# Design review: a nanobody against a phage repressor protein

The starting design is a 126-residue nanobody that sits against a phage repressor protein mainly through its CDR2 and CDR3 loops, with a smaller contribution from CDR1. All structures here are computer models, and every effect on binding is predicted from them rather than measured.

Target sequence: MVVNTQKLKGKIVEKNTTQENVAKLCGMDRTTFYRKMKKGGDDFTIGEIHSMVSGIPLTKDEAMEIFF

Starting design: EVQLVESGGGLVQAGDSLRLSCTASGRTDSLKVAAWFRQAPGKEREFVSVILLIYGLTDYADSVRGRFSISADSAKNTVYLQMNSLKPEDTAVYYCAVASVLRYREVYIPEKWAHWGQGTQVTVSS

Co-folded model of the target and the binder:
């Protein structure tokens, strides 16, 4: 299953944050986050996904639509 | 070190249900993801289901979607696989796996998981 990066980007904007802020939540720099997004998101770790769900934040339903 | 023990397997008839359990002990507080895999005789170990432990996000192989349900009880350090409407083709040894660090795409690949249980046999007769 491919991560729905367009939906993730949409939620980042909707929740009034930035990809840079989300990168910080995940413990990575902005360049690494953009690279993972550009490659379709498959390289995010489970820990990074958990950080995004809690910190953006995403509901369980939103997270299921983005990651599964 | 993490130790995993599966239980709940057995011999059942087509259409029956079983619930498998996988209990983790040892250093369990860093675990983030758990999965069930299965291996039929003469075949490679294949993905069945995964659960991301903090938020309960789940996925399933297409062959079991709608029939199997994965869940976790963090208080008991236990992951469950509820298997309904069992078919003879579900016959396999079922293995539980856990991890602290995996990439999203790696969760479907048996060779990427480091911690495995011993397996529990499920046999479904027609």
């Amino acid at each position: 299953m491919v991560v729905n990066t367009q939906k993730l980007k949409g939620k980042i904007v909707e929740k009034n944050t930035t990809q840079e802020n989300v990168a910080k939540l995940c413990g990575m720099d902005r360049t690494t986050f953009y690279r993972k997004m550009k490659k379709g998101g498959d390289d995010f770790t489970i820990g990074e996904i958990h950080s995004m769900v809690s910190g953006i934040p995403l509901t369980k339903d939103e997270a299921m639509e983005i990651f599964f | 070190e993490v130790q995993l023990v599966e239980s709940g397997g057995g011999l059942v008839q087509a259409g029956d249900s079983l619930r498998l359990s996988c209990t983790a002990s040892g250093r369990t507080d860093s675990l983030k993801v758990a999965a069930w895999f299965r291996q039929a005789p003469g075949k490679e170990r294949e993905f069945v289901s995964v659960i991301l432990l903090i938020y309960g996000l789940t996925d399933y192989a297409d062959s079991v979607r709608g029939r199997f349900s994965i869940s976790a009880d963090s208080a008991k350090n236990t992951v469950y696989l509820q298997m309904n409407s069992l078919k003879p083709e579900d016959t396999a040894v079922y293995y539980c796996a856990v991890a602290s660090v995996l990439r999203y795409r790696e969760v479907y690949i048996p060779e990427k998981w480091a911690h495995w249980g011993q397996g529990t046999q499920v046999t479904v007769s027609s």

Numbering runs sequentially along each chain and follows no antibody scheme. In CDR2, binder Ile54 and Tyr55 lie against the target helix carrying His50, while binder Leu57 covers target Ala63, Met64 and Phe68. In CDR3, binder Leu102, Tyr104 and Arg105 form backbone hydrogen bonds with target Ile46, Phe44 and Asp42, respectively. Binder Val33, Leu52 and Val107 gather around target Ile46.

Each mutant is compared with the parent sequence, meaning the best design at that point.

## Leu57→Val

The predicted consequence of Leu57→Val for complex formation is a loss. The binder's leucine rests on a hydrophobic patch formed by target Ala63, Met64 and Phe68. Valine may be too short to cover it, although the mutant cannot be placed reliably enough to check. The parent sequence keeps leucine.

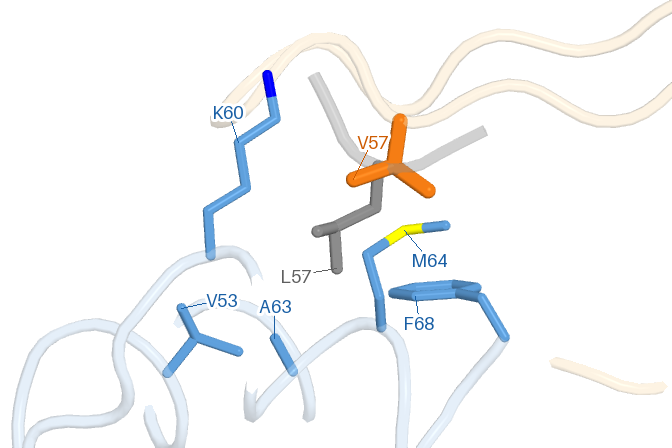
Leu57→Val near target Ala63, Met64 and Phe68, with the old side chain in gray, the new one in orange and target residues in blue. Dashes in these pictures mark polar contacts in a single prediction; only those that persist from model to model count as bonds in the text.

## Leu102→Pro

When Leu102→Pro is introduced into the parent sequence, predicted binding is weakened. This CDR3 position keeps its backbone hydrogen bond to target Ile46 and now also presses against that residue. Farther along the loop, new salt bridges appear, but binder Tyr104 loses contact with target Met1 and Asp42, and binder Arg105 loses its backbone bond to Asp42. Proline's constrained backbone may shift its neighbours out of place, and the replacement is dropped.

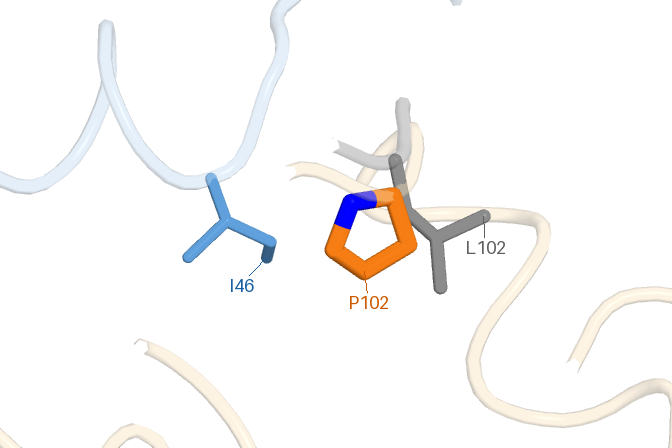
Leu102→Pro beside target Ile46.

## Lys32→Pro

The Lys32→Pro mutant and the parent sequence are predicted to bind about equally well. This CDR1 residue trades contact with target Gly47 for contact with Ile46. Elsewhere, binder Tyr55 leaves target His50 for Leu58 and Thr59, binder Ile54 reaches target Val53, and binder Tyr104 loses target Phe68. The gains and losses may cancel, and lysine stays.

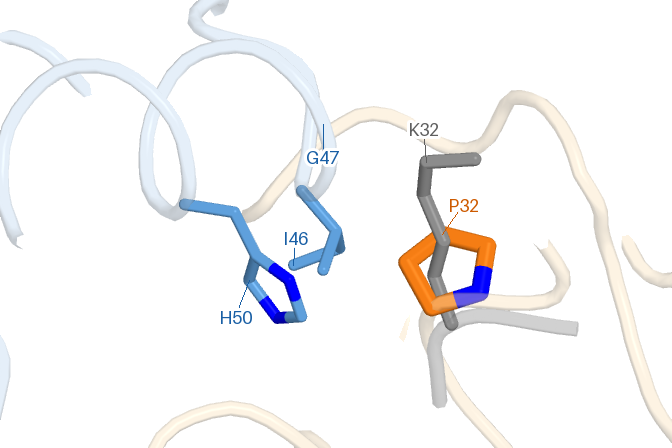
Lys32→Pro with target Ile46, Gly47 and His50.

## Leu102→Trp

Modelled with the target, the Leu102→Trp mutant appears to be a far weaker binder. Leucine's only steady contact is its backbone bond to target Ile46, and with tryptophan no dependable arrangement of the complex emerges. The bulky indole may not fit where the two backbones approach each other. Leucine is retained.

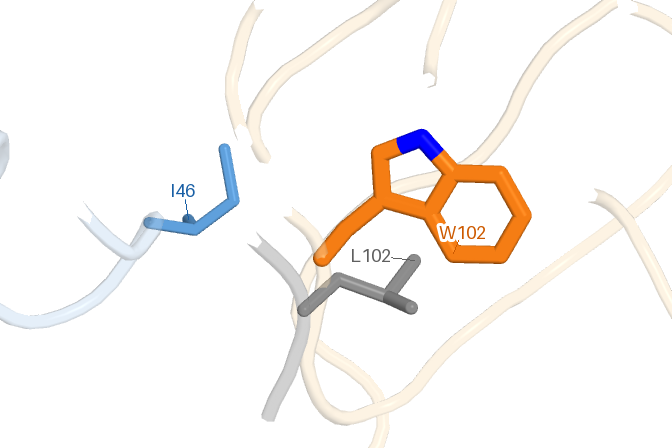
Leu102→Trp next to target Ile46.

## Leu57→Tyr

Leu57→Tyr in the binder is expected to lower affinity sharply. The mutant's position on the target is too uncertain to assign contacts. A plausible reading is that the patch at target Ala63, Met64 and Phe68 accommodates leucine but not a longer, rigid ring with a polar tip. The starting design remains the parent sequence.

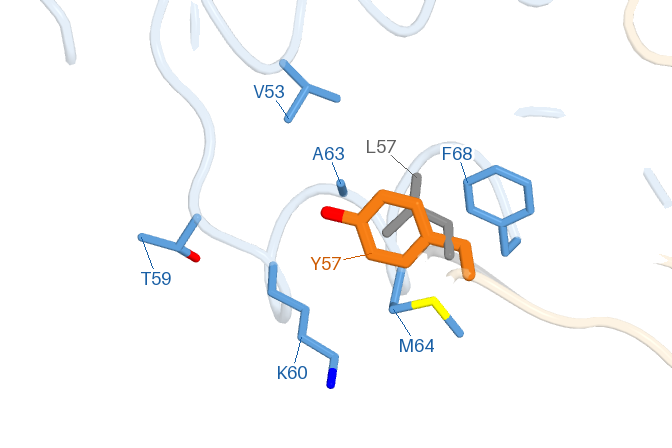
Leu57→Tyr among target Lys60, Ala63, Met64 and Phe68.

## Tyr55→Asp

For Tyr55→Asp, the computed effect on complex formation is a large gain. The CDR2 tyrosine lies against target His50, Val53 and Ser54. Aspartate gives up Ser54, keeps the other contacts and adds a hydrogen bond to His50, while binder Arg103 gains a salt bridge to target Asp43. A compact carboxylate is a good acceptor for a histidine ring's hydrogen bond, which probably accounts for part of the benefit. This mutant becomes the parent sequence.

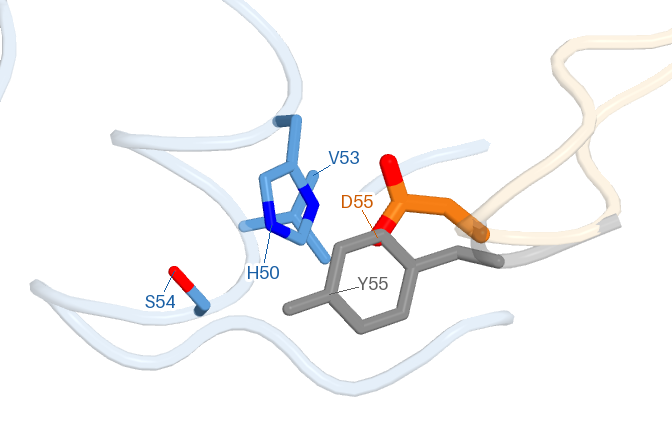
Tyr55→Asp with target His50, Val53 and Ser54.

## Leu57→Asn

With Leu57→Asn introduced into the new parent sequence, modelled binding is greatly weakened. Once again, the nanobody has no trustworthy placement. Asparagine is close to leucine in size but polar, which suggests that the patch around target Met64 and Phe68 needs hydrophobic character as well as fit. Leucine stays.

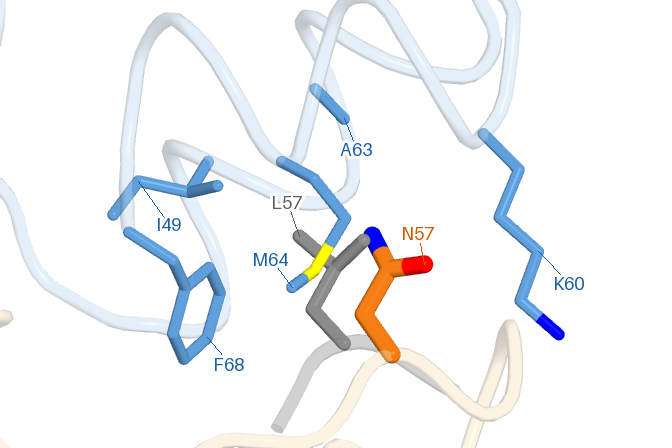
Leu57→Asn near target Ile49, Ala63, Met64 and Phe68.

## Asp59→Glu

Set against the parent sequence, the Asp59→Glu mutant is predicted to bind more weakly. The CDR2 aspartate touches target Phe68, and the longer glutamate reaches target Met1 as well. However, binder Val107 loses its contact with target Ile46, which may cost more than the added reach returns. The replacement is not kept.

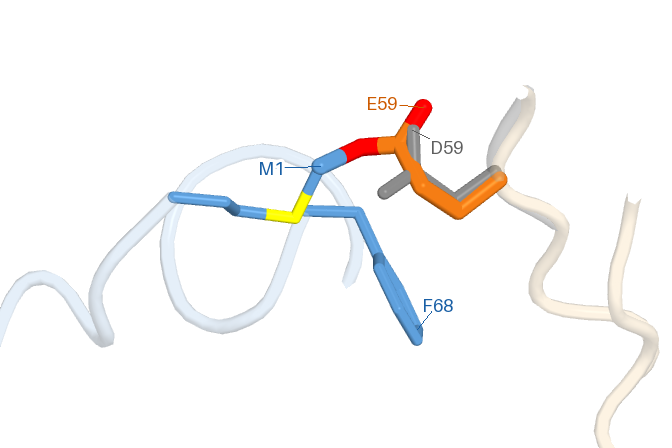
Asp59→Glu beside target Met1 and Phe68.

## Asp55→Glu

In the modelled complex, the Asp55→Glu mutant seems a weaker binder. Both acids hydrogen-bond to target His50 and lie against His50 and Val53, so the contacts do not explain the difference. Glutamate's extra methylene could make the same bond more costly to hold in place. Aspartate is carried forward.

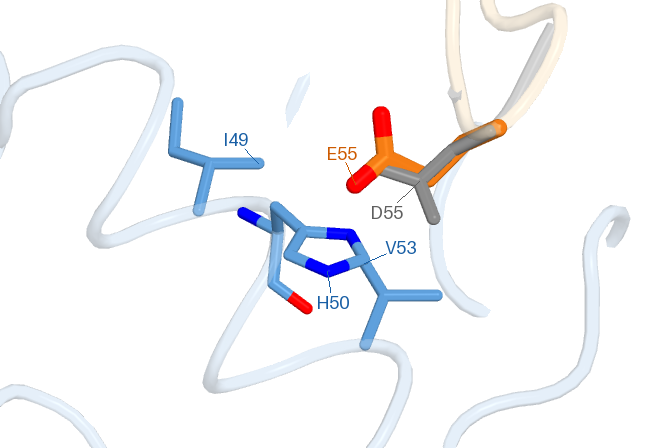
Asp55→Glu with target Ile49, His50 and Val53.

## Ile54→Val

Ile54→Val is expected to reduce affinity for the target. Valine still touches target His50, but over in CDR3, binder Arg103 loses its salt bridge to target Asp43 and binder Arg105 its backbone bond to target Asp42. The smaller CDR2 side chain may let the whole nanobody settle differently. Isoleucine remains.

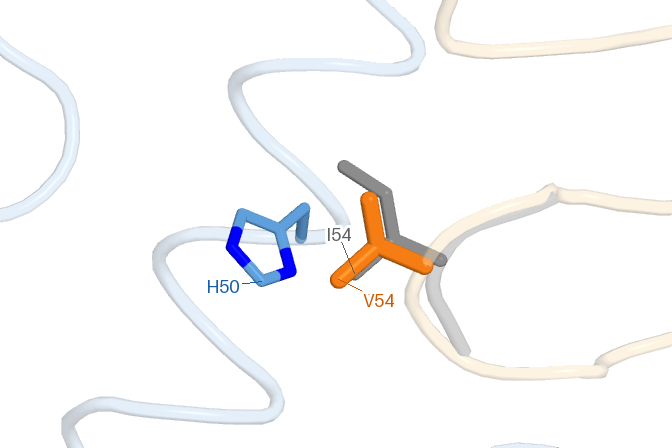
Ile54→Val next to target His50.

## Val101→Tyr

Val101→Tyr brings a predicted gain in complex formation. Valine makes no lasting contact with the target, whereas tyrosine reaches target Thr45, between the residues that bond to the backbone of binder Leu102 and Tyr104. The larger side chain probably extends the CDR3 interface while leaving existing contacts in place. It joins Asp55 in the parent sequence.

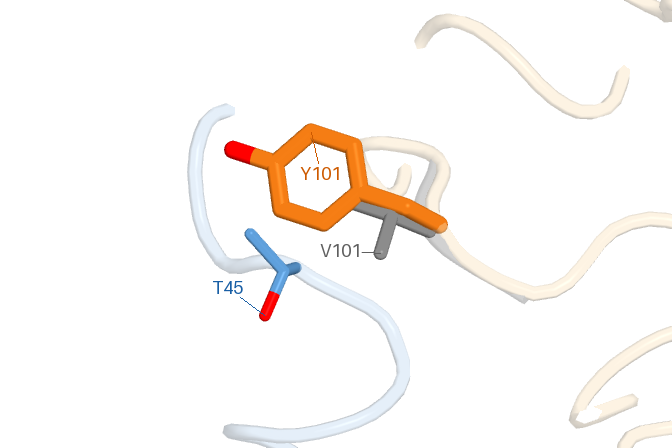
Val101→Tyr beside target Thr45.

## Asp55→Ser

When Asp55→Ser enters the parent sequence, computed binding is weakened. Serine keeps the hydrogen bond to target His50 and the contact with Val53, but no longer nestles against the histidine. Binder Lys32 and Leu52 pick up contacts with His50, while the salt bridge from binder Arg103 to target Asp43 disappears. Together with the glutamate mutant, this suggests that the hydrogen bond alone is insufficient and that both charge and length matter. Aspartate stays.

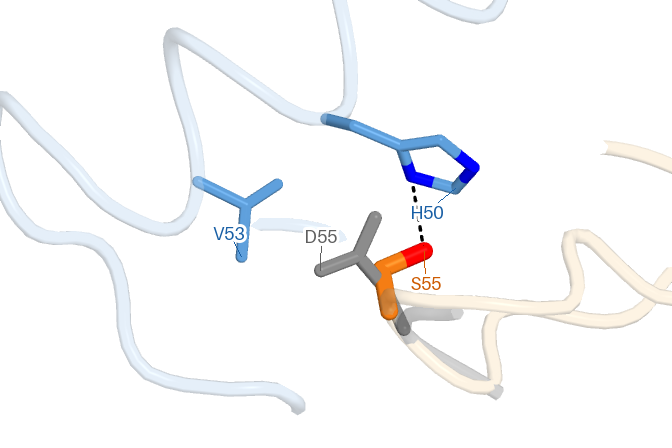
Asp55→Ser with target His50 and Val53.

## Tyr104→Leu

Compared with the parent sequence, the Tyr104→Leu mutant is predicted to bind far more tightly. The CDR3 tyrosine occupies a largely hydrophobic site formed by target Met1, Val3, Asp42, Ile49, Phe67 and Phe68. Leucine loses Val3 and a hydrogen bond to the Phe67 backbone, but keeps the rest, including the backbone bond to target Phe44.

No new contact accounts for the improvement. Leucine may simply fit the site with less strain, and it avoids burying a hydroxyl whose hydrogen bond might not repay the loss of water. This mutant becomes the parent sequence.

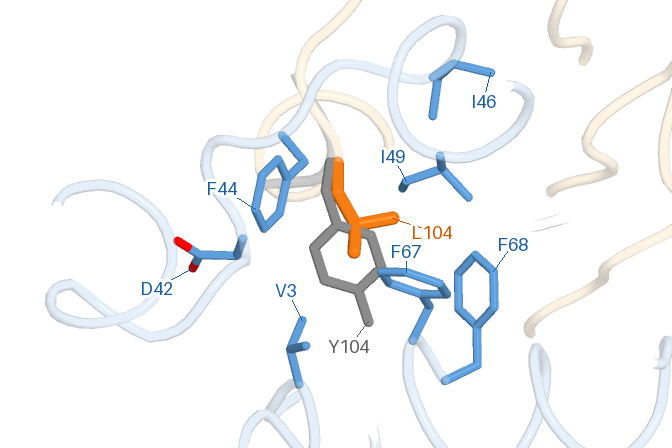
Tyr104→Leu among target Val3, Asp42, Phe44, Ile49, Phe67 and Phe68.

## Asp29→Gly

Modelled in complex, the Asp29→Gly mutant seems much the same as a binder. Neither residue at this CDR1 position stays in touch with the target, which is consistent with the missing side chain mattering little. The parent sequence is unchanged.

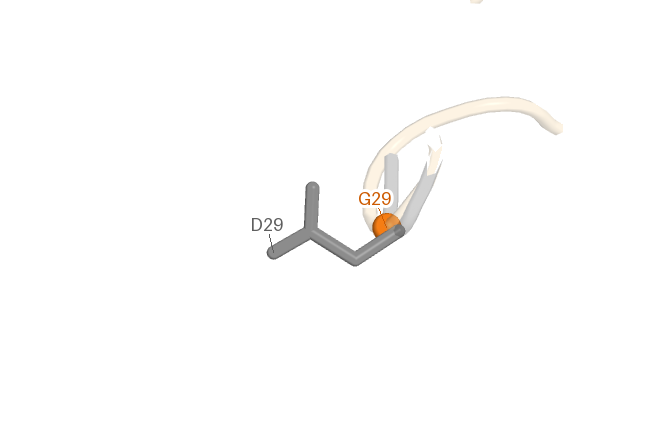
Asp29→Gly, with no target residue near enough to be shown.

## Leu102→Ala

Leu102→Ala is expected to leave affinity essentially intact. Alanine preserves the backbone bond to target Ile46, so most of the leucine side chain appears dispensable. The losses with proline and tryptophan therefore more likely reflect constraint and bulk than the absence of leucine. With no clear benefit, alanine is not adopted.

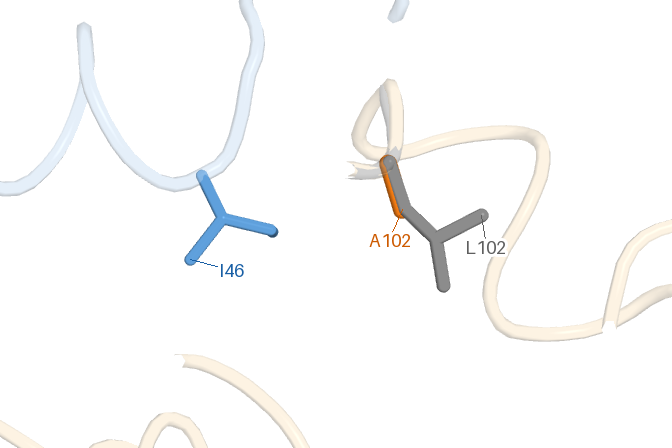
Leu102→Ala alongside target Ile46.

## Arg105→Lys

Arg105→Lys makes no appreciable difference to predicted complex formation. Lysine reproduces the CDR3 arginine's backbone bond and close contact with target Asp42, as well as its salt bridge to target Asp43. Either long, positive side chain seems to suit this acidic loop. Arginine is kept.

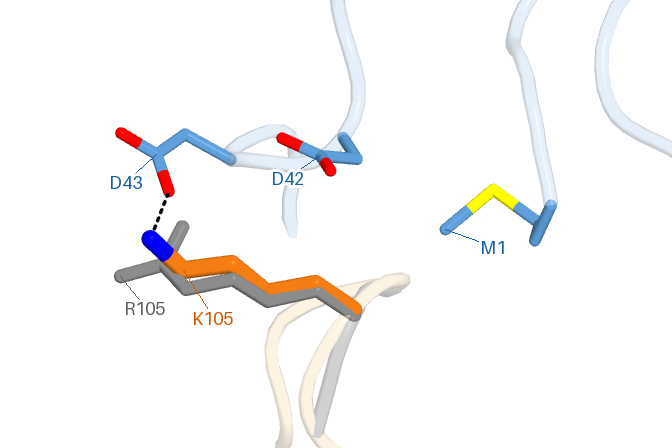
Arg105→Lys with target Met1, Asp42 and Asp43.

## The design with Tyr55→Asp, Val101→Tyr and Tyr104→Leu

The best design overall carries these three replacements. It is predicted to bind far better than the starting design, and its interface is modelled with confidence.

Final design: EVQLVESGGGLVQAGDSLRLSCTASGRTDSLKVAAWFRQAPGKEREFVSVILLIDGLTDYADSVRGRFSISADSAKNTVYLQMNSLKPEDTAVYYCAVASYLRLREVYIPEKWAHWGQGTQVTVSS

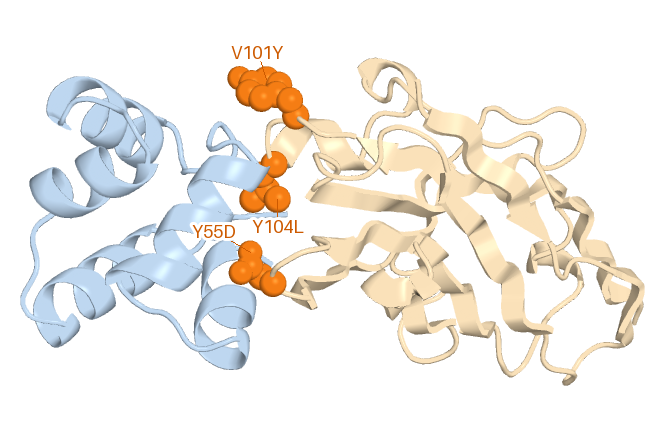
The whole final complex, with the target in pale blue, the binder in pale orange and the side chains that differ from the start as orange spheres.

## What this target wants from a binder

The predictions favor leucine at binder positions 57 and 104, facing the hydrophobic surfaces around target Phe68. Tyrosine does much worse at both, and shorter or polar side chains also lose ground at 57. Against target His50, they favor a short acid at binder position 55, where aspartate outperforms tyrosine, glutamate and serine, supported by isoleucine rather than valine at 54.

In CDR3, the favored arrangement keeps the backbone bonds from binder positions 102, 104 and 105 to target Ile46, Phe44 and Asp42. It also places a tyrosine at 101 against target Thr45 and positive side chains at 103 and 105 near target Asp43, with lysine serving as well as arginine at 105. The models tolerate glycine at binder position 29, proline at 32 and alanine at 102. They argue against lengthening the acid at 59, and against proline or, especially, tryptophan at 102.